# Reading the interface of a minibinder for Mediator subunit 9

The starting design is an 86-residue, three-helix minibinder modelled against the helices of its target, Mediator of RNA polymerase II transcription subunit 9 from flowering plants (Mesangiospermae).

Target sequence: MVLLFVFFLLYQLVTRLGDAIATGTRDQAFDALVEELTSQFARSQQLLNSISGTLSSKSVTVEGQMQSLEETRQLLDQRKDLIAKYKSSVEDLLKGDPTR

Starting design: DVAKALLKAAKKAAKKLSSSDLSKLTKLAGEIAKKFNLAGKIAENVGEDDPELIEEAAEILDQLGDLVAQFIEIVRKAEEEEEEED

Here is the predicted structure of the unmutated complex.
Amino acid sequence: MVLLFVFFLLYQLVTRLGDAIATGTRDQAFDALVEELTSQFARSQQLLNSISGTLSSKSVTVEGQMQSLEETRQLLDQRKDLIAKYKSSVEDLLKGDPTR
Amino acid sequence: DVAKALLKAAKKAAKKLSSSDLSKLTKLAGEIAKKFNLAGKIAENVGEDDPELIEEAAEILDQLGDLVAQFIEIVRKAEEEEEEED
């Protein structure tokens, strides 16, 4: 679920970057897209590293379980934010950009 | 879909670049599209509880970041040269 949203969001950003280049968008708008894309790649990598750490941390100790719960909560918060951005991107896609 | 958008963008941007840079942009666009297709298939098959599949997805994400960064760098070179000529 989170992986699908991560890659779909990145897919949408790259598509918008390509469209901006094709239309000859101003340098500032292009730079803003690049910064957003770079930031999303970095956040996505941190998210996947956190999920991987949670899944690899099989611990019978209370400290290990509490750490896993805390990481899961952070992932849920990030998922809520990604879902909101995903819904906005889908609405923009349906309005202005035909897909096959 | 993303491949078509990137190829269009590469051709428009590469009008100001050499054919070597155009070839690089075209190759990068294809590689990016392939990685997105692979990532999508992995994401559809994983329940987010499989650490091996999560690790594969992270590797693809890293590869995507590198490919997109190279694509952007070449495009920025084209825009910098355009501004110098103007």

Binder helix 1 lies along target V14, G18, I21 and A22, while helix 2 covers target L3, F7 and Y11. Helix 3 follows a largely hydrophobic stripe from target L55 to F30. All structures and binding changes here are computed predictions, not measurements.

Each variant is compared with the parent, the best design so far. Residues belong to the binder unless marked as the target's.

## 1. A9L/E48Q/P51L

A9 in helix 1 rests on target G18 and I21, loop residue E48 pairs with target R79, and P51 in helix 3 meets target L55. What do two leucines and a glutamine do here?

Predicted binding is far weaker, with no reliable pose. Leucine may be too large for the close approach to target G18, though the other replacements could contribute.

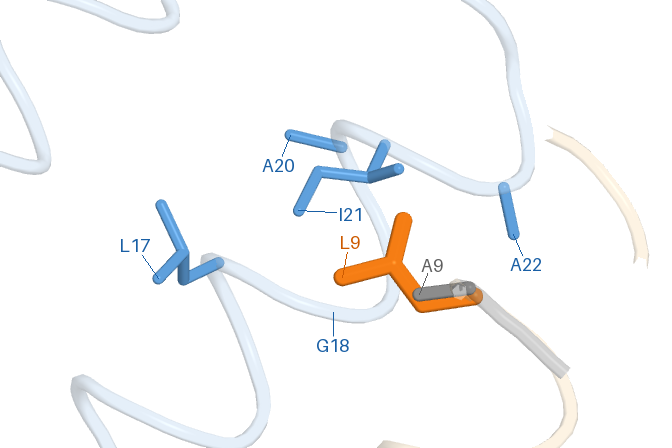
A9L is overlaid on the parent's pose, with the old side chain gray, the new one orange, and target residues including G18 and I21 blue. Dashes in these pictures mark polar contacts in a single prediction; a bond that most other predictions lack is treated as absent in the text.

## 2. D1N/A9Y/F36L

Terminal D1 grazes target Y11, A9 faces target G18, and F36 in helix 2 covers target L10, Y11 and V14. What follows from adding one ring and removing another?

The variant is predicted to impair binding severely and cannot be placed with confidence. Tyrosine plausibly crowds position 9, while leucine may cover less of the hydrophobic patch.

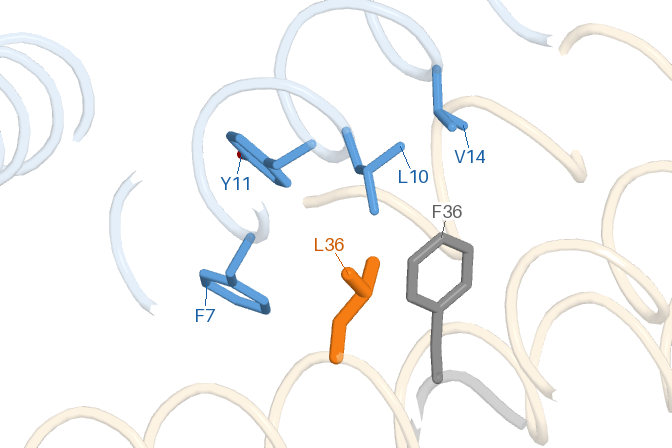
F36L is shown with target F7, L10, Y11 and V14.

## 3. L6E/A13F/L64K/R76Y

In helix 1, L6 touches target V14 and A13 skims target I21. In helix 3, L64 meets target F7 and F41, and R76 pairs with target D31. How does this redistribution of charge fare?

Predicted binding is much weaker, and no dependable pose emerges. Burying charges in place of two leucines is a likely cost, as is removing the salt bridge.

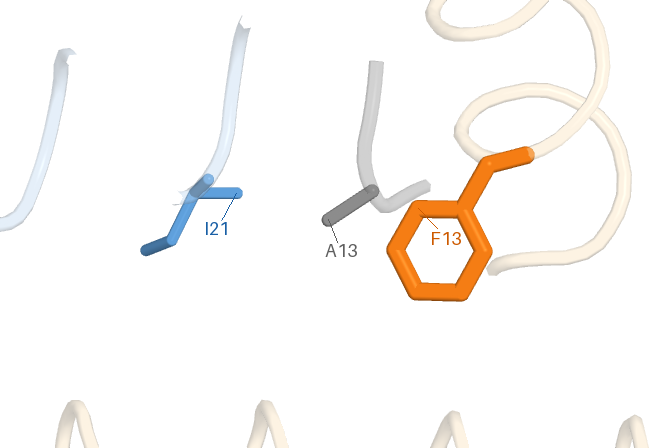
A13F is overlaid on the parent's pose beside target I21.

## 4. V2I/I54L/L61M/V68L

V2 in helix 1 contacts target Y11 and V14. Along helix 3, I54 meets target I51, L61 nestles among target F7, F41 and L48, and V68 touches target L37 and F41. Are similar hydrophobic residues interchangeable here?

Together they are predicted to impair binding greatly, leaving the pose uncertain. Side-chain shape seems to matter, although no single replacement can be blamed.

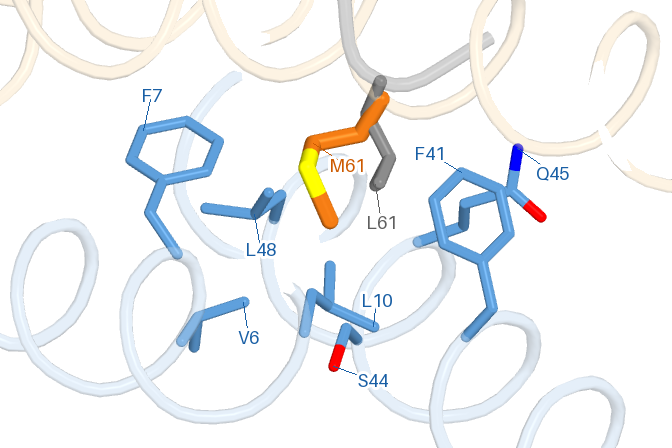
L61M appears among target residues including F7, F41 and L48.

## 5. D1S/E48D/A58K

D1 brushes target Y11, E48 contacts target M1 and R79, and A58 in helix 3 sits on target L48. What happens when the first two shorten and the third lengthens?

Predicted binding is stronger, and this variant becomes the parent. K58 keeps its packing and adds a hydrogen bond to target N49. D48 trades its former contacts for target V2, S1 remains peripheral, and the backbone of binder V2 hydrogen-bonds to target Y11. The added bonds may explain the shared gain.

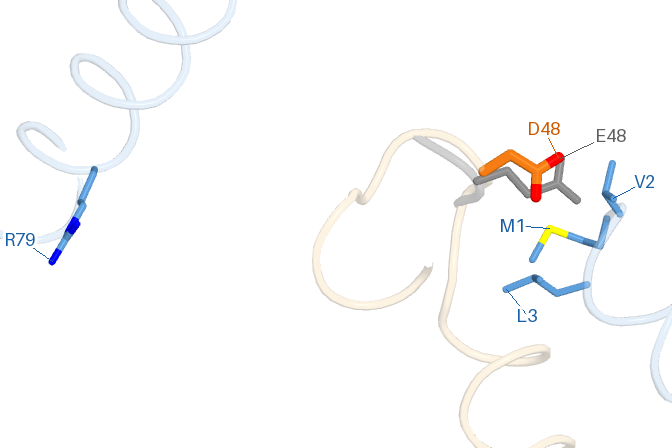
E48D is shown with target M1, V2, L3 and R79.

## 6. L61P/D62E/G65D

L61 packs at the center of helix 3's contact stripe, while D62 and G65 lightly touch target Q45 and F41, respectively. How does the helix take these replacements?

Predicted binding is far weaker, without a trustworthy pose. Proline is the main suspect, since it removes leucine's packing and interrupts helical hydrogen bonding.

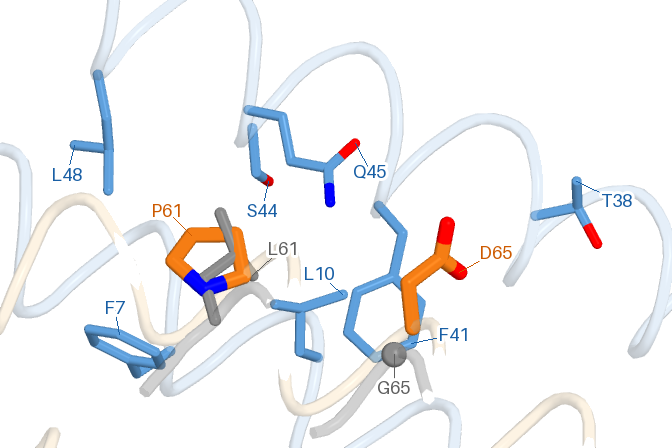
L61P and G65D are overlaid on the parent's pose near target F7, F41 and Q45.

## 7. A9S/K12E/E82L

In helix 1, A9 meets target G18 and I21, and K12 meets target A22. Late in helix 3, E82 forms a salt bridge with target R26. What does altering their polarity do?

It is predicted to impair binding. S9 and E12 keep the old contacts, and S9 also reaches target A22, but L82 finds no lasting partner. The lost salt bridge or a partly buried serine hydroxyl may outweigh contacts gained elsewhere.

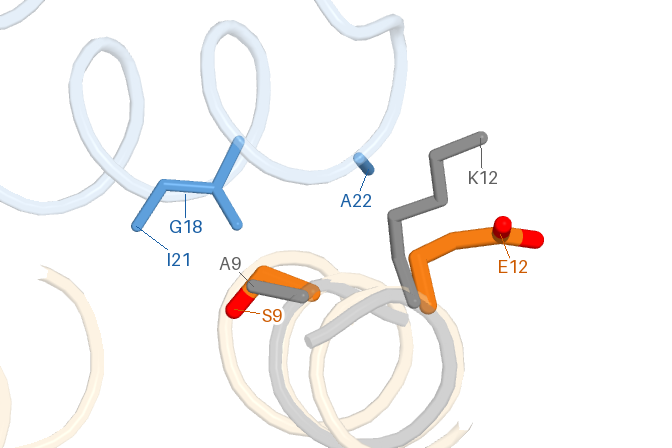
A9S and K12E appear with target G18, I21 and A22, with the parent overlaid on the new pose.

## 8. A9Y/P51I/I54N/R76Y

A9 faces target G18, P51 touches target L55, I54 packs against target L3 and I51, and R76 engages target F30 and D31. Which way does this combination move the prediction?

Predicted binding becomes much weaker, and the pose is unresolved. Tyrosine may again crowd position 9, and asparagine is probably a poor match for I54's hydrophobic surroundings.

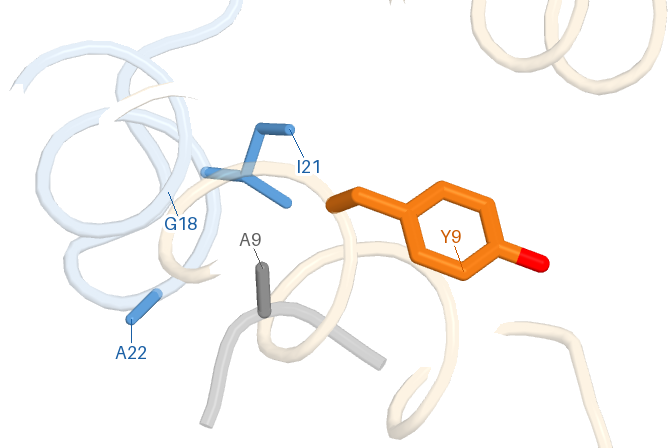
A9Y is overlaid on the parent's pose beside target G18, I21 and A22.

## 9. D49T/D62S/V75A

Loop residue D49 grazes target L55, D62 grazes target Q45, and V75 in helix 3 contacts target I21 and F30. What comes of removing two charges and trimming the valine?

Predicted binding is about the same, so the parent stays. A75 keeps only target I21, T49 and S62 remain marginal, and F36 gains contact with target Y86. Small losses and gains may cancel.

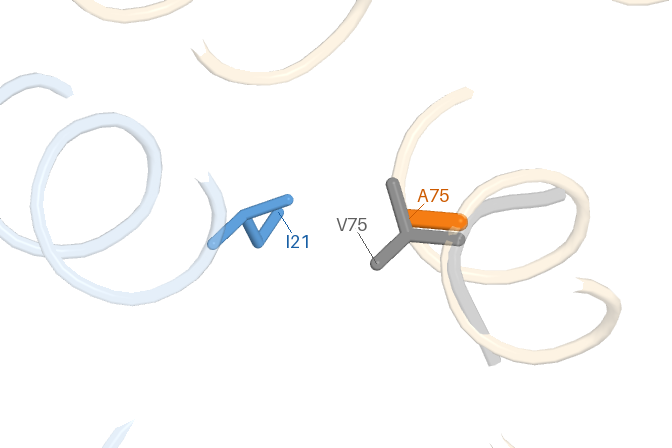
V75A appears beside target I21, with the parent overlaid on the new pose.

## 10. L6Q/I32W/K58H

L6 packs against target V14, which I32 in helix 2 only skims, and K58 engages target L48 and N49. How do an amide and two rings fare?

They are predicted to impair binding sharply, and no reliable complex results. Glutamine may weaken hydrophobic packing, tryptophan may crowd it, and histidine may lack lysine's reach.

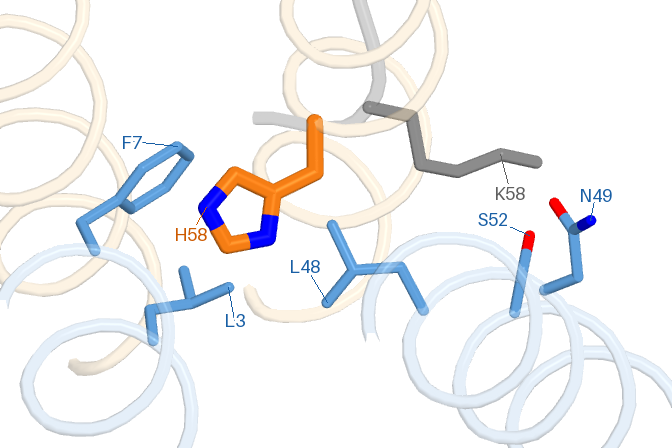
K58H is overlaid on the parent's pose near target L48, N49 and S52.

## 11. A9S/A39V/P51E/L64V

A9 lies against target G18 and P51 against target L55, while A39 in helix 2 and L64 both touch target F7. What do these modest changes in size add up to?

Predicted binding is far weaker, with no settled pose. Valine branches close to the backbone and favors helices less than alanine or leucine, so the fit around target F7 may suffer.

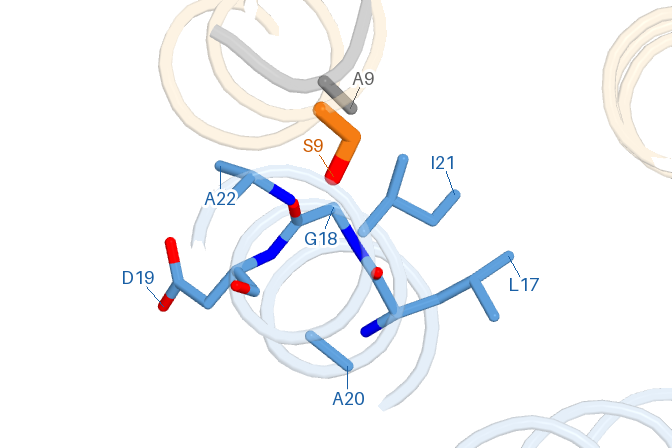
A9S is overlaid on the parent's pose near target G18, I21 and A22.

## 12. V46G/G65E/E79F/E83A

Loop residue V46 touches target L3. In helix 3, G65 skims target F41, E79 leans on target R26, and E83 has no steady partner. What is the effect of replacing all four?

The variant is predicted to improve binding and becomes the parent. F79 spreads over target T25, R26 and F30, and E65 packs against target F41. G46 gives up target L3, but D48 now hydrogen-bonds to the backbone of target M1, V2 and L3. Aromatic packing and an aspartate capping the start of the target helix could both help.

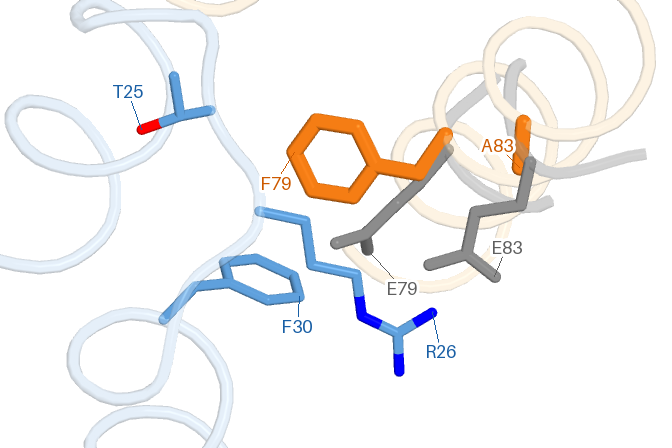
E79F and E83A appear with target T25, R26 and F30, with the parent overlaid on the new pose.

## 13. G40M/D48R/D62L

G40 in helix 2 brushes target Y86, D48 caps the target's first helix, and D62 hydrogen-bonds to target Q45. What happens with larger side chains at each?

Predicted binding is essentially unchanged, and the parent is kept. R48 loses the cap, while M40 packs against target F7 and Y11, and L62 against target Q45. New packing may offset the lost hydrogen bonds.

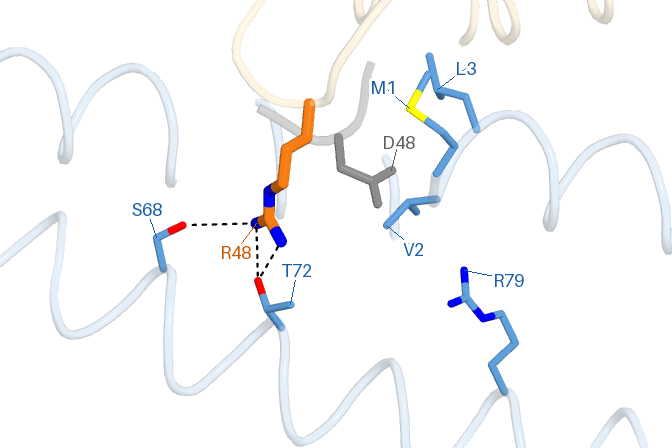
D48R is shown with target residues including M1, V2, L3 and R79.

## 14. A3G/A9Y/L64W

A3 in helix 1 grazes target L93, A9 faces target G18, and L64 contacts target F7 and F41. How does a glycine combined with two large rings perform?

Predicted binding is much weaker, and placement is uncertain. The rings probably overfill close-packed sites, and glycine may loosen helix 1.

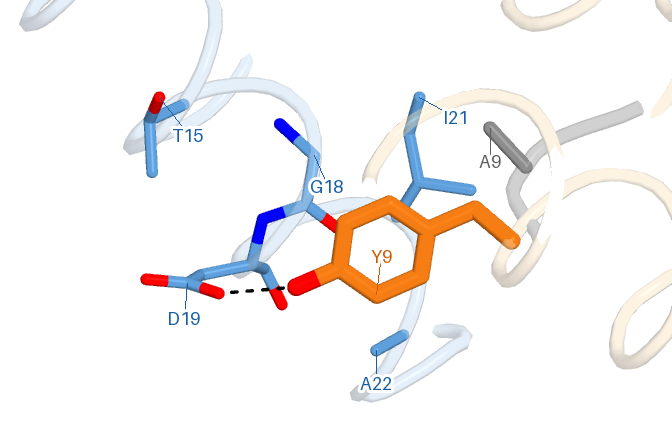
A9Y is shown with target residues including G18, I21 and A22.

## 15. I54T/A57D/K58N/E65V

Along helix 3, I54 and A57 share target L3, A57 also touches target F7, K58 bonds to target N49, and E65 meets target F41. What does reworking this face do?

It is predicted to impair binding heavily, with no credible pose. A charge at position 57, against hydrophobic target residues, is one likely cause.

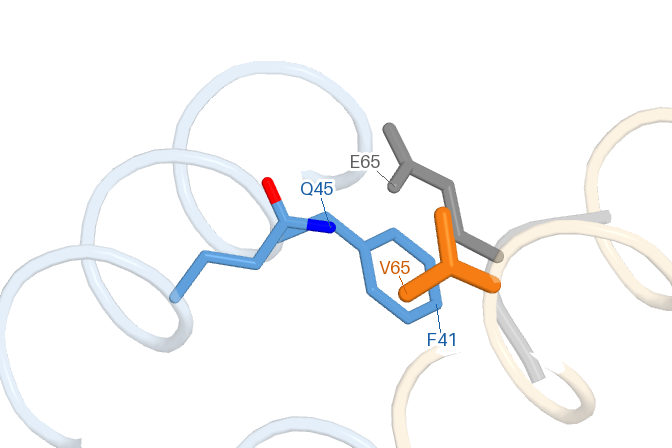
E65V is overlaid on the parent's pose beside target F41 and Q45.

## 16. S1N/A5V/E65Q

S1 touches target L93, A5 in helix 1 meets target T15 and G18, and E65 rests on target F41. Do two amides and a valine shift the balance?

Predicted binding holds roughly level, and the parent remains. V5 additionally reaches target D19, Q65 adds a hydrogen bond to target Q45, and N1 merely brushes target Y11. Added contacts need not bring a predicted gain.

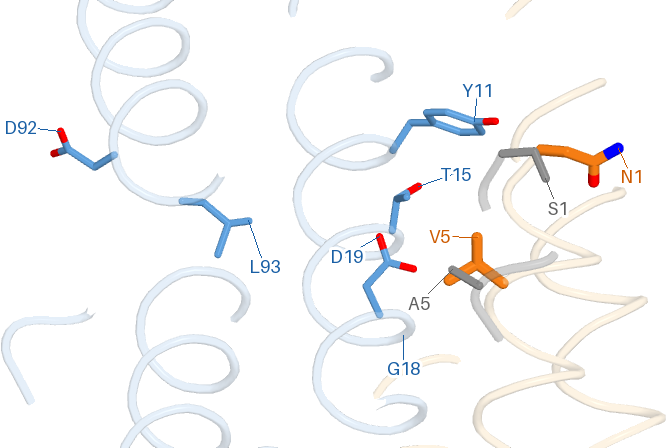
A5V and S1N are shown with target residues including Y11, T15, D19 and L93.

## 17. A9V/A39I/I42L

A9 contacts target G18 and I21. In helix 2, A39 touches target F7 and I42 skims target L3. What does extra hydrophobic bulk at the alanines bring?

Predicted binding is far weaker. V9 and I39 keep their partners, but L42 has none, A57 loses target F7, and D48 no longer packs against target L3. The larger side chains may wedge the helices apart.

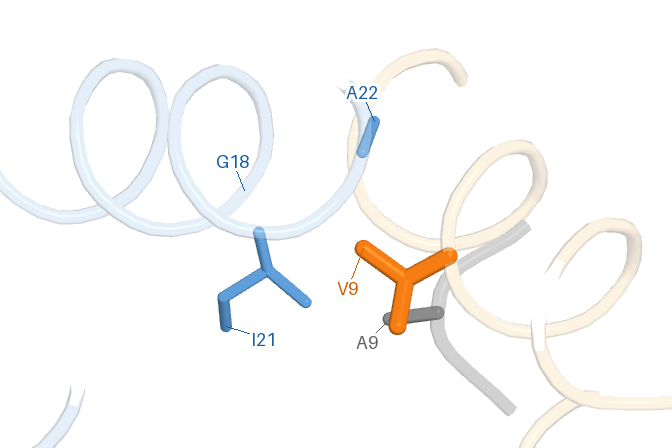
A9V is shown with target G18, I21 and A22.

## 18. S20K/E44A/D86N

S20 in helix 2 and terminal D86 have no steady target contacts. E44, also in helix 2, touches target I83 and pairs with target K87. How does a more positive binder fare?

Predicted binding is stronger, making this the parent. A44 loses the salt bridge and only grazes target I83, while K20 and N86 make no lasting contact. The contacts do not explain the gain.

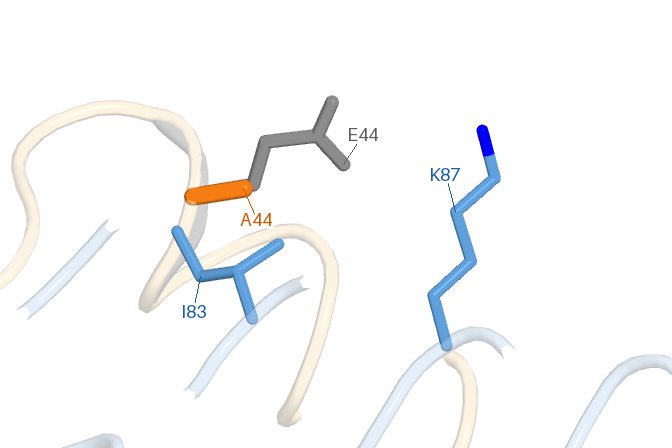
E44A is shown with target I83 and K87.

## 19. D50A/L64P/F79Q/E82L

Loop residue D50 skims target L55, L64 meets target F7 and F41, F79 covers target R26 and F30, and E82 now lacks a steady partner. What results from these replacements?

They are predicted to impair binding greatly, leaving no dependable pose. Proline likely distorts helix 3, and glutamine removes an aromatic contact surface.

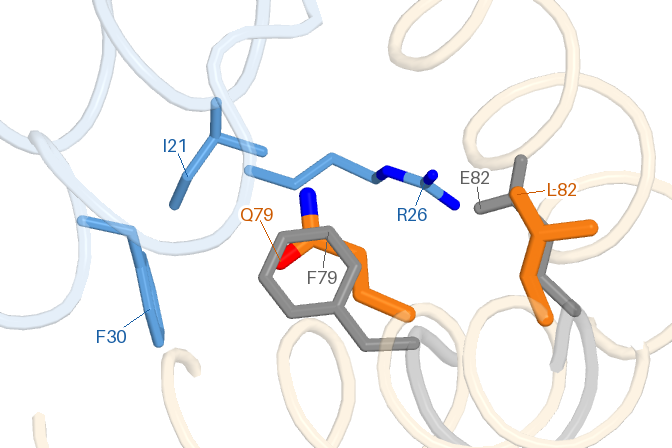
F79Q and E82L are overlaid on the parent's pose near target I21, R26 and F30.

## What the target wants from a binder

The best design is variant 18, which carries D1S/E48D/A58K, V46G/G65E/E79F/E83A and S20K/E44A/D86N. Its modelled interface is confident, and its predicted binding is far stronger than the starting design's.

Final design: SVAKALLKAAKKAAKKLSSKDLSKLTKLAGEIAKKFNLAGKIAANGGDDDPELIEEAKEILDQLEDLVAQFIEIVRKAFEEEAEEN

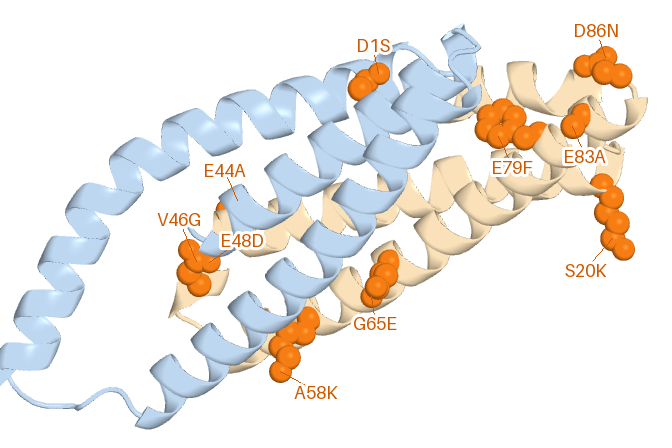
The final complex shows the target in pale blue and the binder in pale orange, with side chains that differ from the start as orange spheres.

Because replacements always come in groups, lessons about single positions are inferences. The predictions favor a closely fitted hydrophobic face: L6 and F36 against target V14, and I54, L61, L64 and V68 along target I51, L48, F7 and F41. They favor alanine where the helices approach closely, at position 9 opposite target G18 and at positions 39 and 57 beside target F7.

Around this core, they favor a lysine at 58 reaching target N49, a long polar side chain at 65, and an aromatic ring at 79 over target R26 and F30, with R76 still paired to target D31. D48 caps a target helix, though it appears replaceable when packing is added elsewhere. Positions 1 and 62 seem tolerant.

The predictions disfavor bulk at position 9, proline within helix 3, charged or polar replacements on the hydrophobic face, and reshaping several core side chains at once.